Side-chain replacements in a minibinder against a VOC domain-containing protein

The target was a VOC domain-containing protein: MTAILDHIGLNVSDLELSLNFYCTHFGFSERKRFKASDSQDGLLGLNGVNAQIAFLENDGISLELKEYSSPPNTNVNPSSSIHDVGLAHLCFQIENIDDWYSTLSGDIEFISSPLPVASGAKIANLRDPDGNIIELVERP

The starting minibinder: GERAFRFSGRSFLGLPWRMMFRMRLDARRLVRGEISMSEEEIRREYEEAEAELRRSASGLSEEELEARLASLRRSYDRALAAKAAADRRR

Structure prediction before any mutation:
Amino acid sequence: MTAILDHIGLNVSDLELSLNFYCTHFGFSERKRFKASDSQDGLLGLNGVNAQIAFLENDGISLELKEYSSPPNTNVNPSSSIHDVGLAHLCFQIENIDDWYSTLSGDIEFISSPLPVASGAKIANLRDPDGNIIELVERP
Amino acid sequence: GERAFRFSGRSFLGLPWRMMFRMRLDARRLVRGEISMSEEEIRREYEEAEAELRRSASGLSEEELEARLASLRRSYDRALAAKAAADRRR
Repeated sequence: MTAILDHIGLNVSDLELSLNFYCTHFGFSERKRFKASDSQDGLLGLNGVNAQIAFLENDGISLELKEYSSPPNTNVNPSSSIHDVGLAHLCFQIENIDDWYSTLSGDIEFISSPLPVASGAKIANLRDPDGNIIELVERP
Repeated sequence: GERAFRFSGRSFLGLPWRMMFRMRLDARRLVRGEISMSEEEIRREYEEAEAELRRSASGLSEEELEARLASLRRSYDRALAAKAAADRRR
């Protein structure tokens, strides 16, 4: 019996904003979009579900972005720390990480400028529009 | 993956989207106490982004423009909430 990672789910406060962010910067393409209704209440353990969902794909990786309009999302933590317990980050391998930083750091929150690590890679962490952590790695 | 992310920091992210990301960044910084902004400064940032979005709207359907304006308004509302939270801490 074999399990295969099918997708990663990310709850977002604004689907259009996050779609633009991930598709523009991380090479994703929107593959499908649909709504979830309260028919999914039992599945999700919620009451009054109303959500928009988009699936994005990049080179075999599927990302599900979900925006709930109901129930209201009251657990938003804009002060979250990179070391908070839970799913920590998505990591993307990129080229020219210093150019990435210089181009984007005025509008996108980078935790630091790119820094070298022992392996010879350069790494920087940034936050998406909801503060979710994204790690960038440039390998030698 | 090798070809997946040959990003040169693509500056093709349109200016209205960059302004909206900036508003989200500013909101987080407000809550953390790293910056201070008045409601008027937040409103001006929103108004500038709206004007830019409308200037950049050629090629968008009416529905696409409305969705982006709604998204911008949500970013603005979040920034106002961040200011209110920051003010309660002082």

All structures and binding effects described here were computed rather than measured, and would need experimental confirmation.

1. The predicted verdict on R24Y/R74Q in the binder was that binding worsened greatly. In the starting design, R24 on helix 1 hydrogen-bonded to target S13, lay against L17 and P129, and formed a salt bridge with D130, while R74 on helix 3 paired with target D14. Both replacements removed a positive charge facing a carboxylate, which may explain why the variant could not be placed reliably on the target.

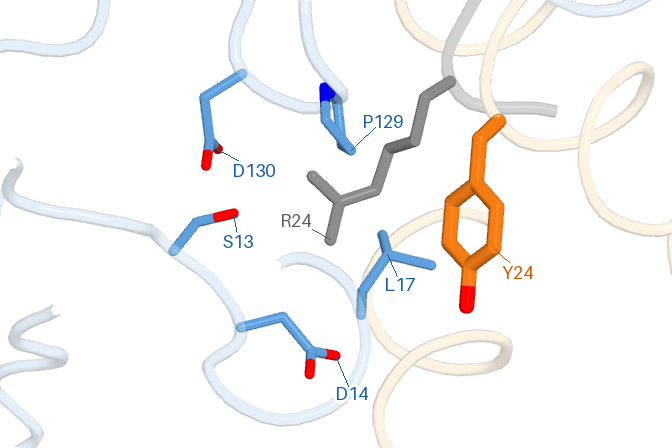
R24Y near target S13, L17 and D130, with the variant laid onto the earlier pose, the old side chain gray, the new one orange and target residues blue. Each close-up shows one of several predicted models, with close polar atoms joined by dashes; a bond that most other predictions lack is treated as absent in the text.

2. When it came to F5V/G9Y/R24Y, predicted binding got worse. In the binder's opening loop, F5 had rested against target F26, F92 and I94, whereas G9 only grazed target T103. No dependable binding arrangement emerged. The smaller valine and the loss of the R24 charge were both plausible causes.

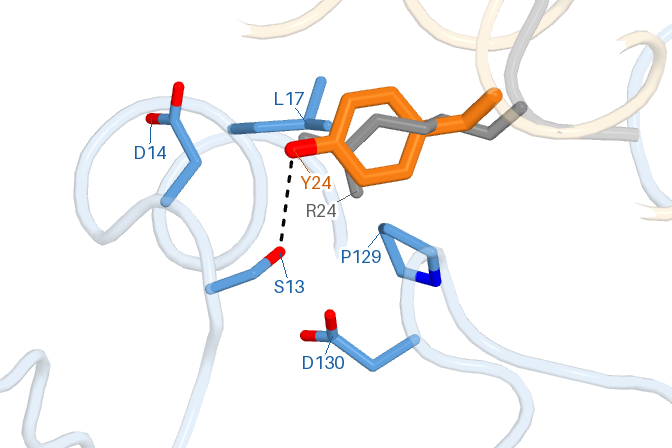
R24Y beside target S13, D14, L17, P129 and D130.

3. The F7R/R24F variant, set against the incumbent, was a weaker predicted binder. Loop residue F7 had touched target W100, and the variant's position was too uncertain to assign new contacts. Phenylalanine at binder position 24 offered a nonpolar surface, but could not reproduce the arginine's polar bonds to target S13 and D130.

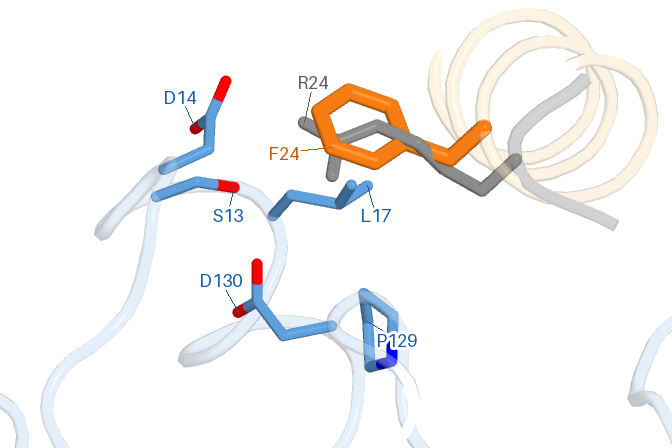
R24F with target S13, L17, P129 and D130.

4. For F21L/V31A, the computed verdict was that binding improved. Both smaller side chains on helix 1 kept their predecessors' partners: binder L21 met target L17, F21 and P129, and A31 met target P78. Binder R24 gained a hydrogen bond to the target's P129 backbone and R74 a salt bridge to target E67, although F7 left target W100. Less bulk may have let the helix settle better, but neither replacement was tested alone. The variant became the incumbent.

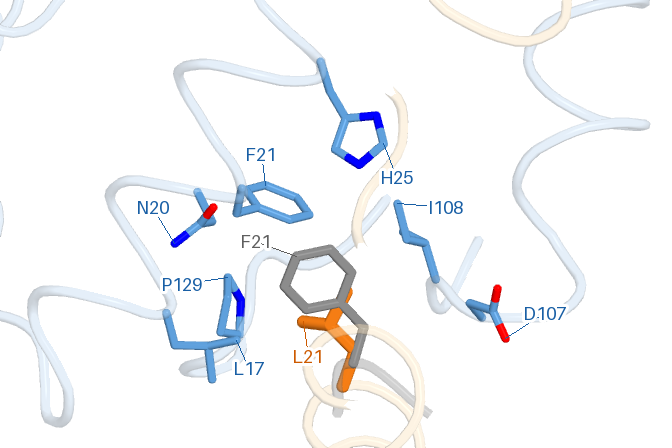
F21L in the binder among target L17, F21, I108 and P129.

5. With F5R/R24G, modelled binding to the target got worse. In the incumbent, binder F5 lay against target W100, and R24 engaged target S13, L17, P129 and D130. Neither new residue made a lasting contact, and binder L21 parted from target F21. Glycine had no side chain to take over from arginine and tends to destabilize helices, though the loop replacement may have shared the blame.

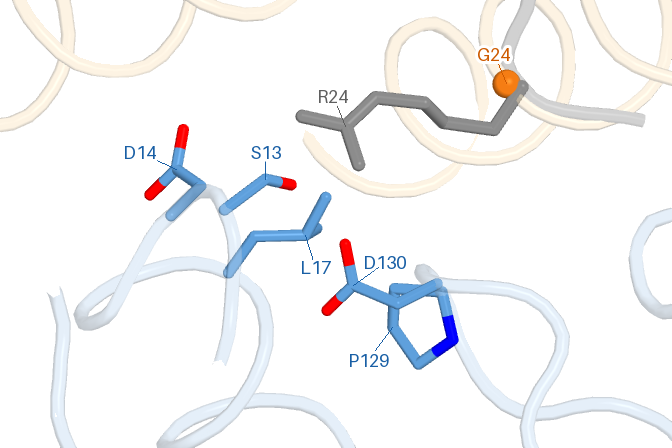
R24G near target S13, L17, P129 and D130.

6. Compared with the incumbent, R10E/L13F/L21I was predicted to be a weaker binder. Loop position 10 had no stable partner before or after, while F13 lost the contacts of L13 with target N20, T24 and H25. The binder shifted, and I21 kept target L17 but lost F21 and P129. Isoleucine branches closer to the backbone than leucine and may have fitted this nonpolar patch less well, although the loop replacements clouded the comparison.

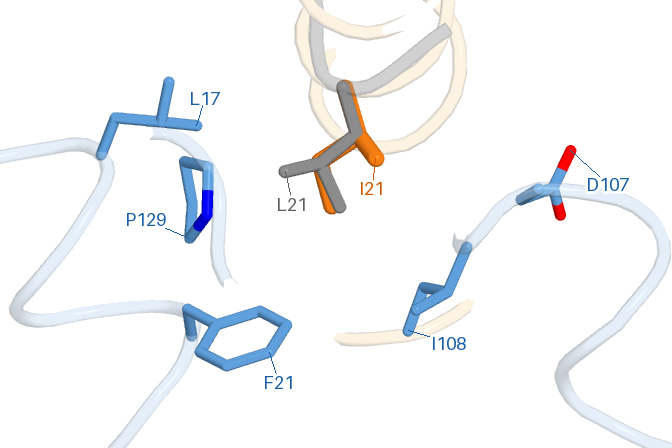
L21I with target L17, F21 and P129.

7. The verdict on L21I/R22S/A31W was that predicted binding worsened sharply. These helix 1 replacements reshaped the nonpolar contact at position 21, removed the arginine that bound target D107 and the G106 backbone, and put a large ring where alanine had met target P78. Lost charge pairing or crowding could have been responsible, but there was no trustworthy model of the complex to distinguish them.

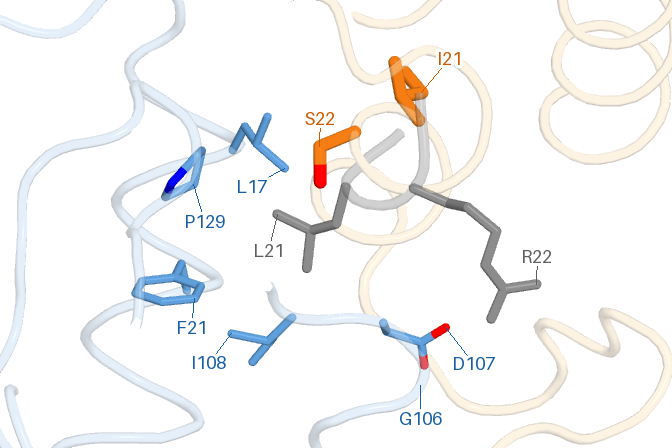
L21I/R22S laid onto the earlier pose, near target L17, F21, G106 and D107.

8. As for F5Y/W17P/D26K, computed binding got much worse. Binder W17 had spread across target E16, L17 and N20, F5 had touched target W100, and D26 had no regular partner. The variant found no convincing placement. Proline was a reasonable suspect, since it removed the broad indole surface and could have distorted helix 1, but it was not tested alone.

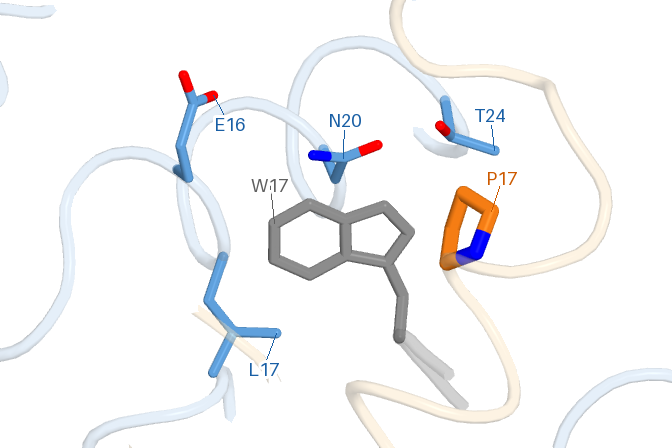
W17P beside target E16, L17, N20 and T24.

9. The W17P/R24G/R28Y variant was a far weaker predicted binder than the incumbent. Binder R28 had formed a salt bridge with target E109, hydrogen-bonded to the P129 backbone and lain against P78, R127 and G131. Replacing it along with W17 and R24 stripped well-connected side chains from one face of helix 1, while proline and glycine may have weakened the helix itself. No reliable complex was obtained.

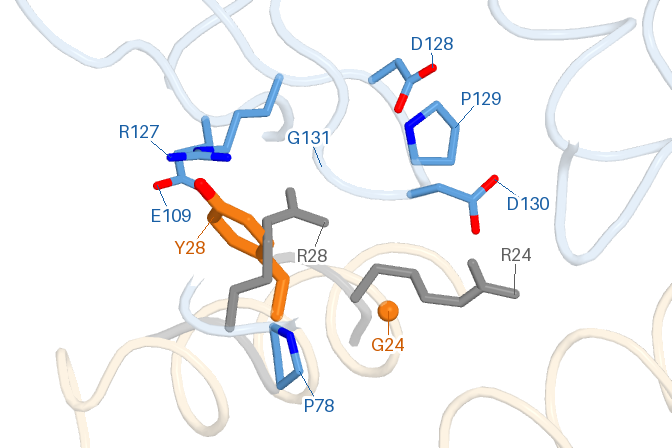
R28Y/R24G laid onto the earlier pose, with target E109, R127, P129 and D130.

10. For W17L alone, the verdict was that predicted binding held about steady. The binder's new leucine touched target N20 and T24, where tryptophan had covered target E16, L17 and N20. Elsewhere, binder R32 gained target P78 and R74 lost its salt bridge to target E67. The indole thus appeared dispensable when a helix-friendly nonpolar side chain took its place. The incumbent retained W17.

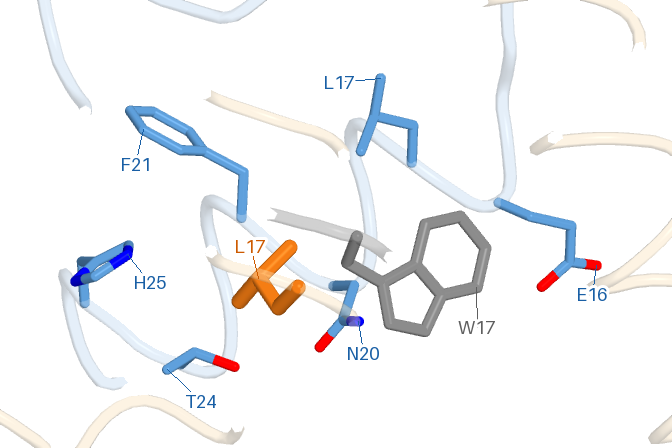
W17L in the binder near target E16, L17, N20 and T24.

11. When it came to R3K/R32Y/S71G, expected binding got far worse. Loop residue R3 had only brushed target T103, but R32 on helix 1 had paired with target E109, and S71 on helix 3 had hydrogen-bonded to target D14. The variant could not be positioned with confidence. Because lysine preserved the charge at a marginal site, the other replacements seemed the likelier causes.

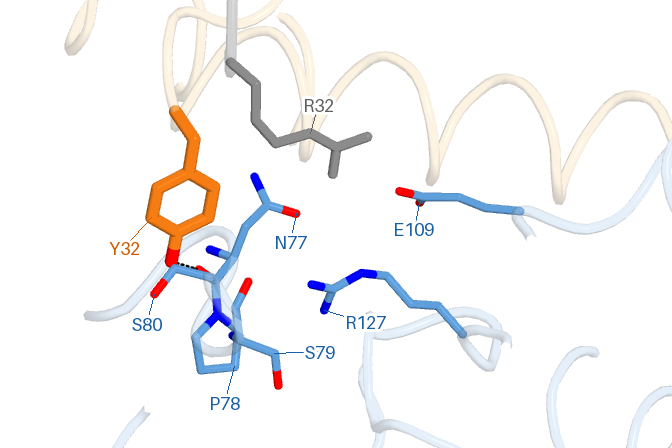
R32Y with target P78, S79, E109 and R127.

12. Set against the incumbent, R28K/R32A was modelled as a much weaker binder. Both arginines had formed salt bridges with target E109, despite lying near the positive target R127. Lysine kept a charge at position 28 but lacked arginine's reach and flat array of hydrogen-bond donors, and alanine removed the charge at 32. No clear binding mode remained, suggesting that a lysine could not stand in for the pair.

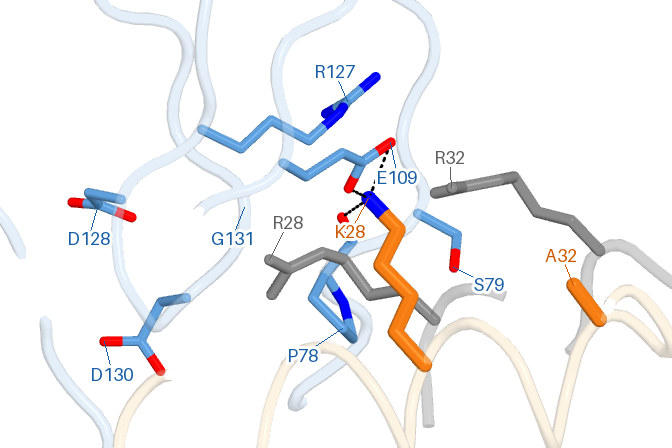
R28K/R32A near target P78, E109, R127 and D128.

13. The predicted verdict on E45K was that binding improved. Neither residue at this helix 2 position made persistent contact with the target. The binder shifted, R28 gaining a hydrogen bond to the target's D128 backbone and A81 reaching target V76, while R28 and A31 left target P78 and R24 lost its bond to the target's P129 backbone. The charge reversal may have suited the site's acidic residues at long range, but the contacts gave no direct explanation. E45K was carried forward.

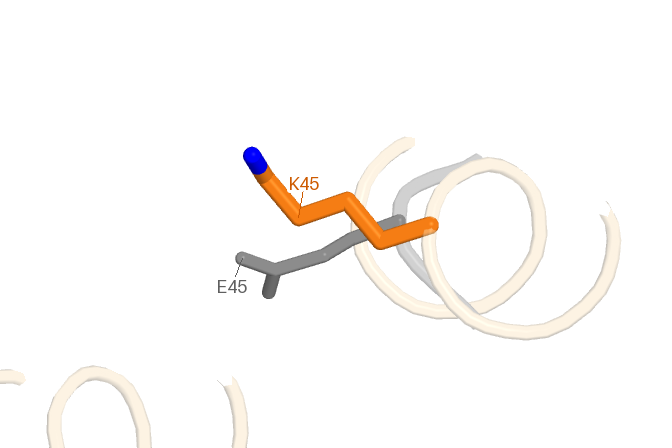
E45K, with no target residue close enough to be drawn.

14. With R28Y alone, predicted binding got far worse. Binder R28 had paired with target E109, lain along R127 and G131, and hydrogen-bonded to the backbones of D128 and P129. With tyrosine, no credible placement was found. This round isolated position 28 and suggested that arginine's charge and backbone bonds outweighed any repulsion from target R127.

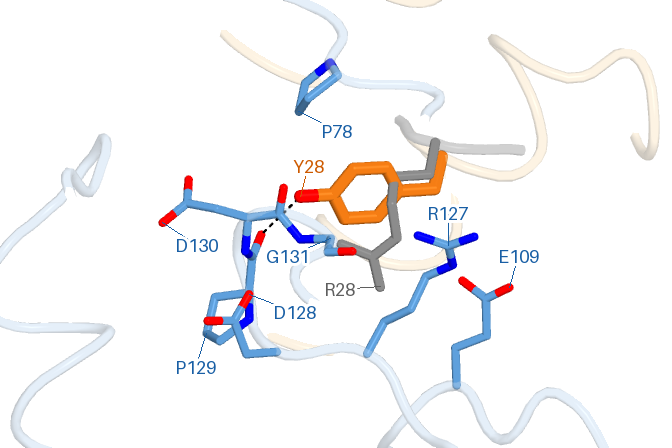
R28Y among target E109, R127, D128, P129 and G131.

15. The D26Y variant, set against the incumbent, was a weaker binder in the prediction. Neither aspartate nor tyrosine at this helix 1 position engaged the target consistently. Binder R22 gained packing against target D107 and A81 lost target V76, an exchange that did not readily explain the decline.

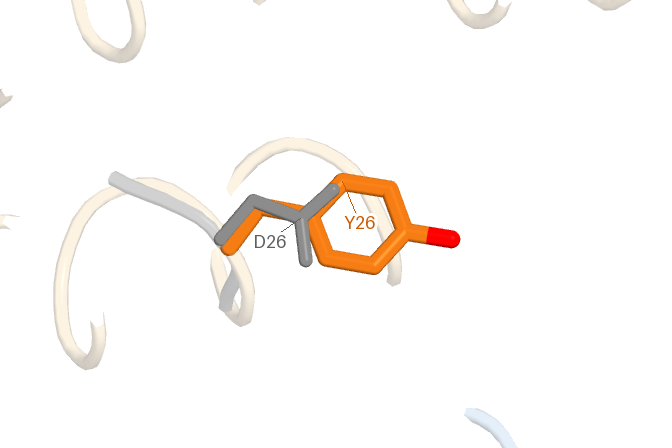
D26Y, with no target residue near enough to appear.

16. For W17H/R89T, the computed verdict was that binding worsened. Histidine hydrogen-bonded to target N20 and touched N20 and F21, but gave up tryptophan's contacts with target E16 and L17 as the binder moved. Position 89 on helix 3 had no steady partner in either form. The smaller, more polar ring may have covered this surface less well than tryptophan or leucine, though an indirect effect of R89T remained possible.

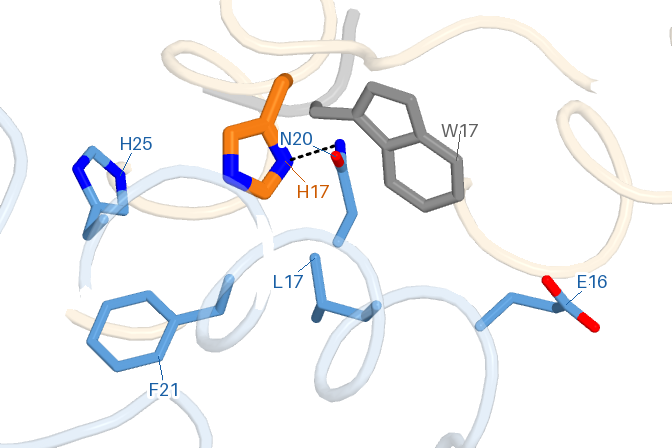
W17H beside target E16, L17, N20 and F21.

17. As for L13G/D26Y/A79L, modelled binding got better. Loop residue L13 had rested on target N20 and T24, which glycine only skimmed, and positions 26 and 79, the latter on helix 3, had no lasting target contact before or after. The binder resettled, with R22 packing against target D107, L25 reaching target I108 and R78 hydrogen-bonding to target S13. The benefit therefore seemed indirect and could not be assigned to one replacement. All three entered the incumbent, including D26Y, which had been unfavorable alone.

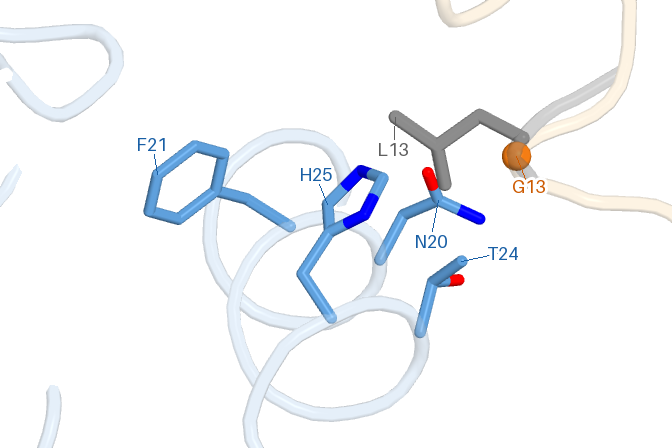
L13G near target N20, F21, T24 and H25.

18. The L25Y/R28W/R74L variant was a weaker predicted binder than the incumbent. On helix 1, Y25 kept leucine's contacts with target I108 and E109 and added hydrogen bonds to the E109 and R127 backbones. Binder W28 spread over target N77 to S80, D130 and G131, and L74 touched target S13 and D14. However, the replaced arginines' salt bridges to target E109 and D14 disappeared, and binder M20 and L21 left target L17 as the pose changed. The new contacts apparently did not repay these losses.

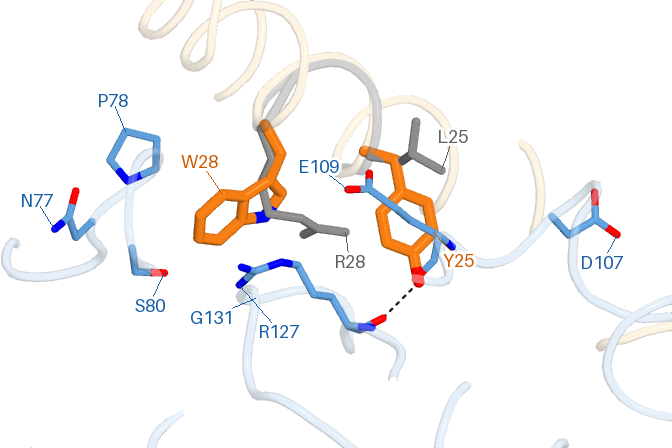
R28W/L25Y with target P78, E109, R127 and G131.

The best design came from round 17 and carried L13G/F21L/D26Y/V31A/E45K/A79L. It was predicted to bind far better than the starting design, through a confidently modelled interface.

Its sequence: GERAFRFSGRSFGGLPWRMMLRMRLYARRLARGEISMSEEEIRRKYEEAEAELRRSASGLSEEELEARLASLRRSYDRLLAAKAAADRRR

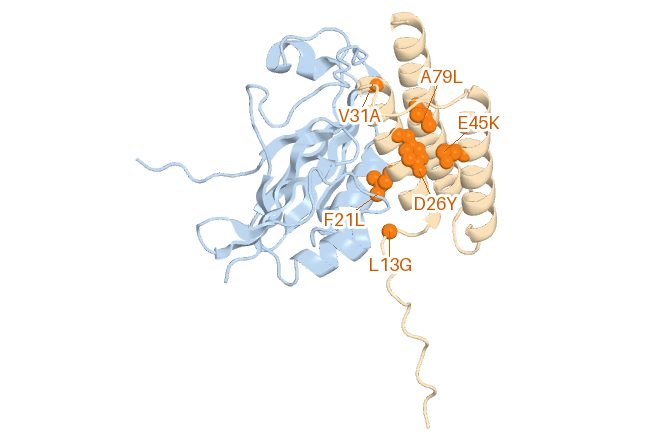
The whole final complex, with the target pale blue, the binder pale orange and side chains that differ from the start as orange spheres.

The predictions favored a binder whose first helix combined a nonpolar patch with arginines facing the target's carboxylates. Binder R18 and R22 paired with target D107, R24 with target D130, and R28 and R32 with target E109. From helix 3, S71 and R74 held target D14, and R78 reached target S13. The case for arginine was clearest at position 28, where it also bonded to the target backbone; the support for R22, R24, R32 and R74 came from combined replacements.

The nonpolar patch comprised binder W17, M20 and L21 around target L17, with L25 against target I108. The models accepted tryptophan or leucine at binder position 17 and favored leucine at 21 together with alanine at 31. They disfavored variants with proline or histidine at 17, isoleucine at 21, tryptophan at 31, or aromatic rings or glycine in place of the salt-bridging arginines. Every predicted gain left those arginines intact and came with trimmed nonpolar side chains or changes outside the direct interface.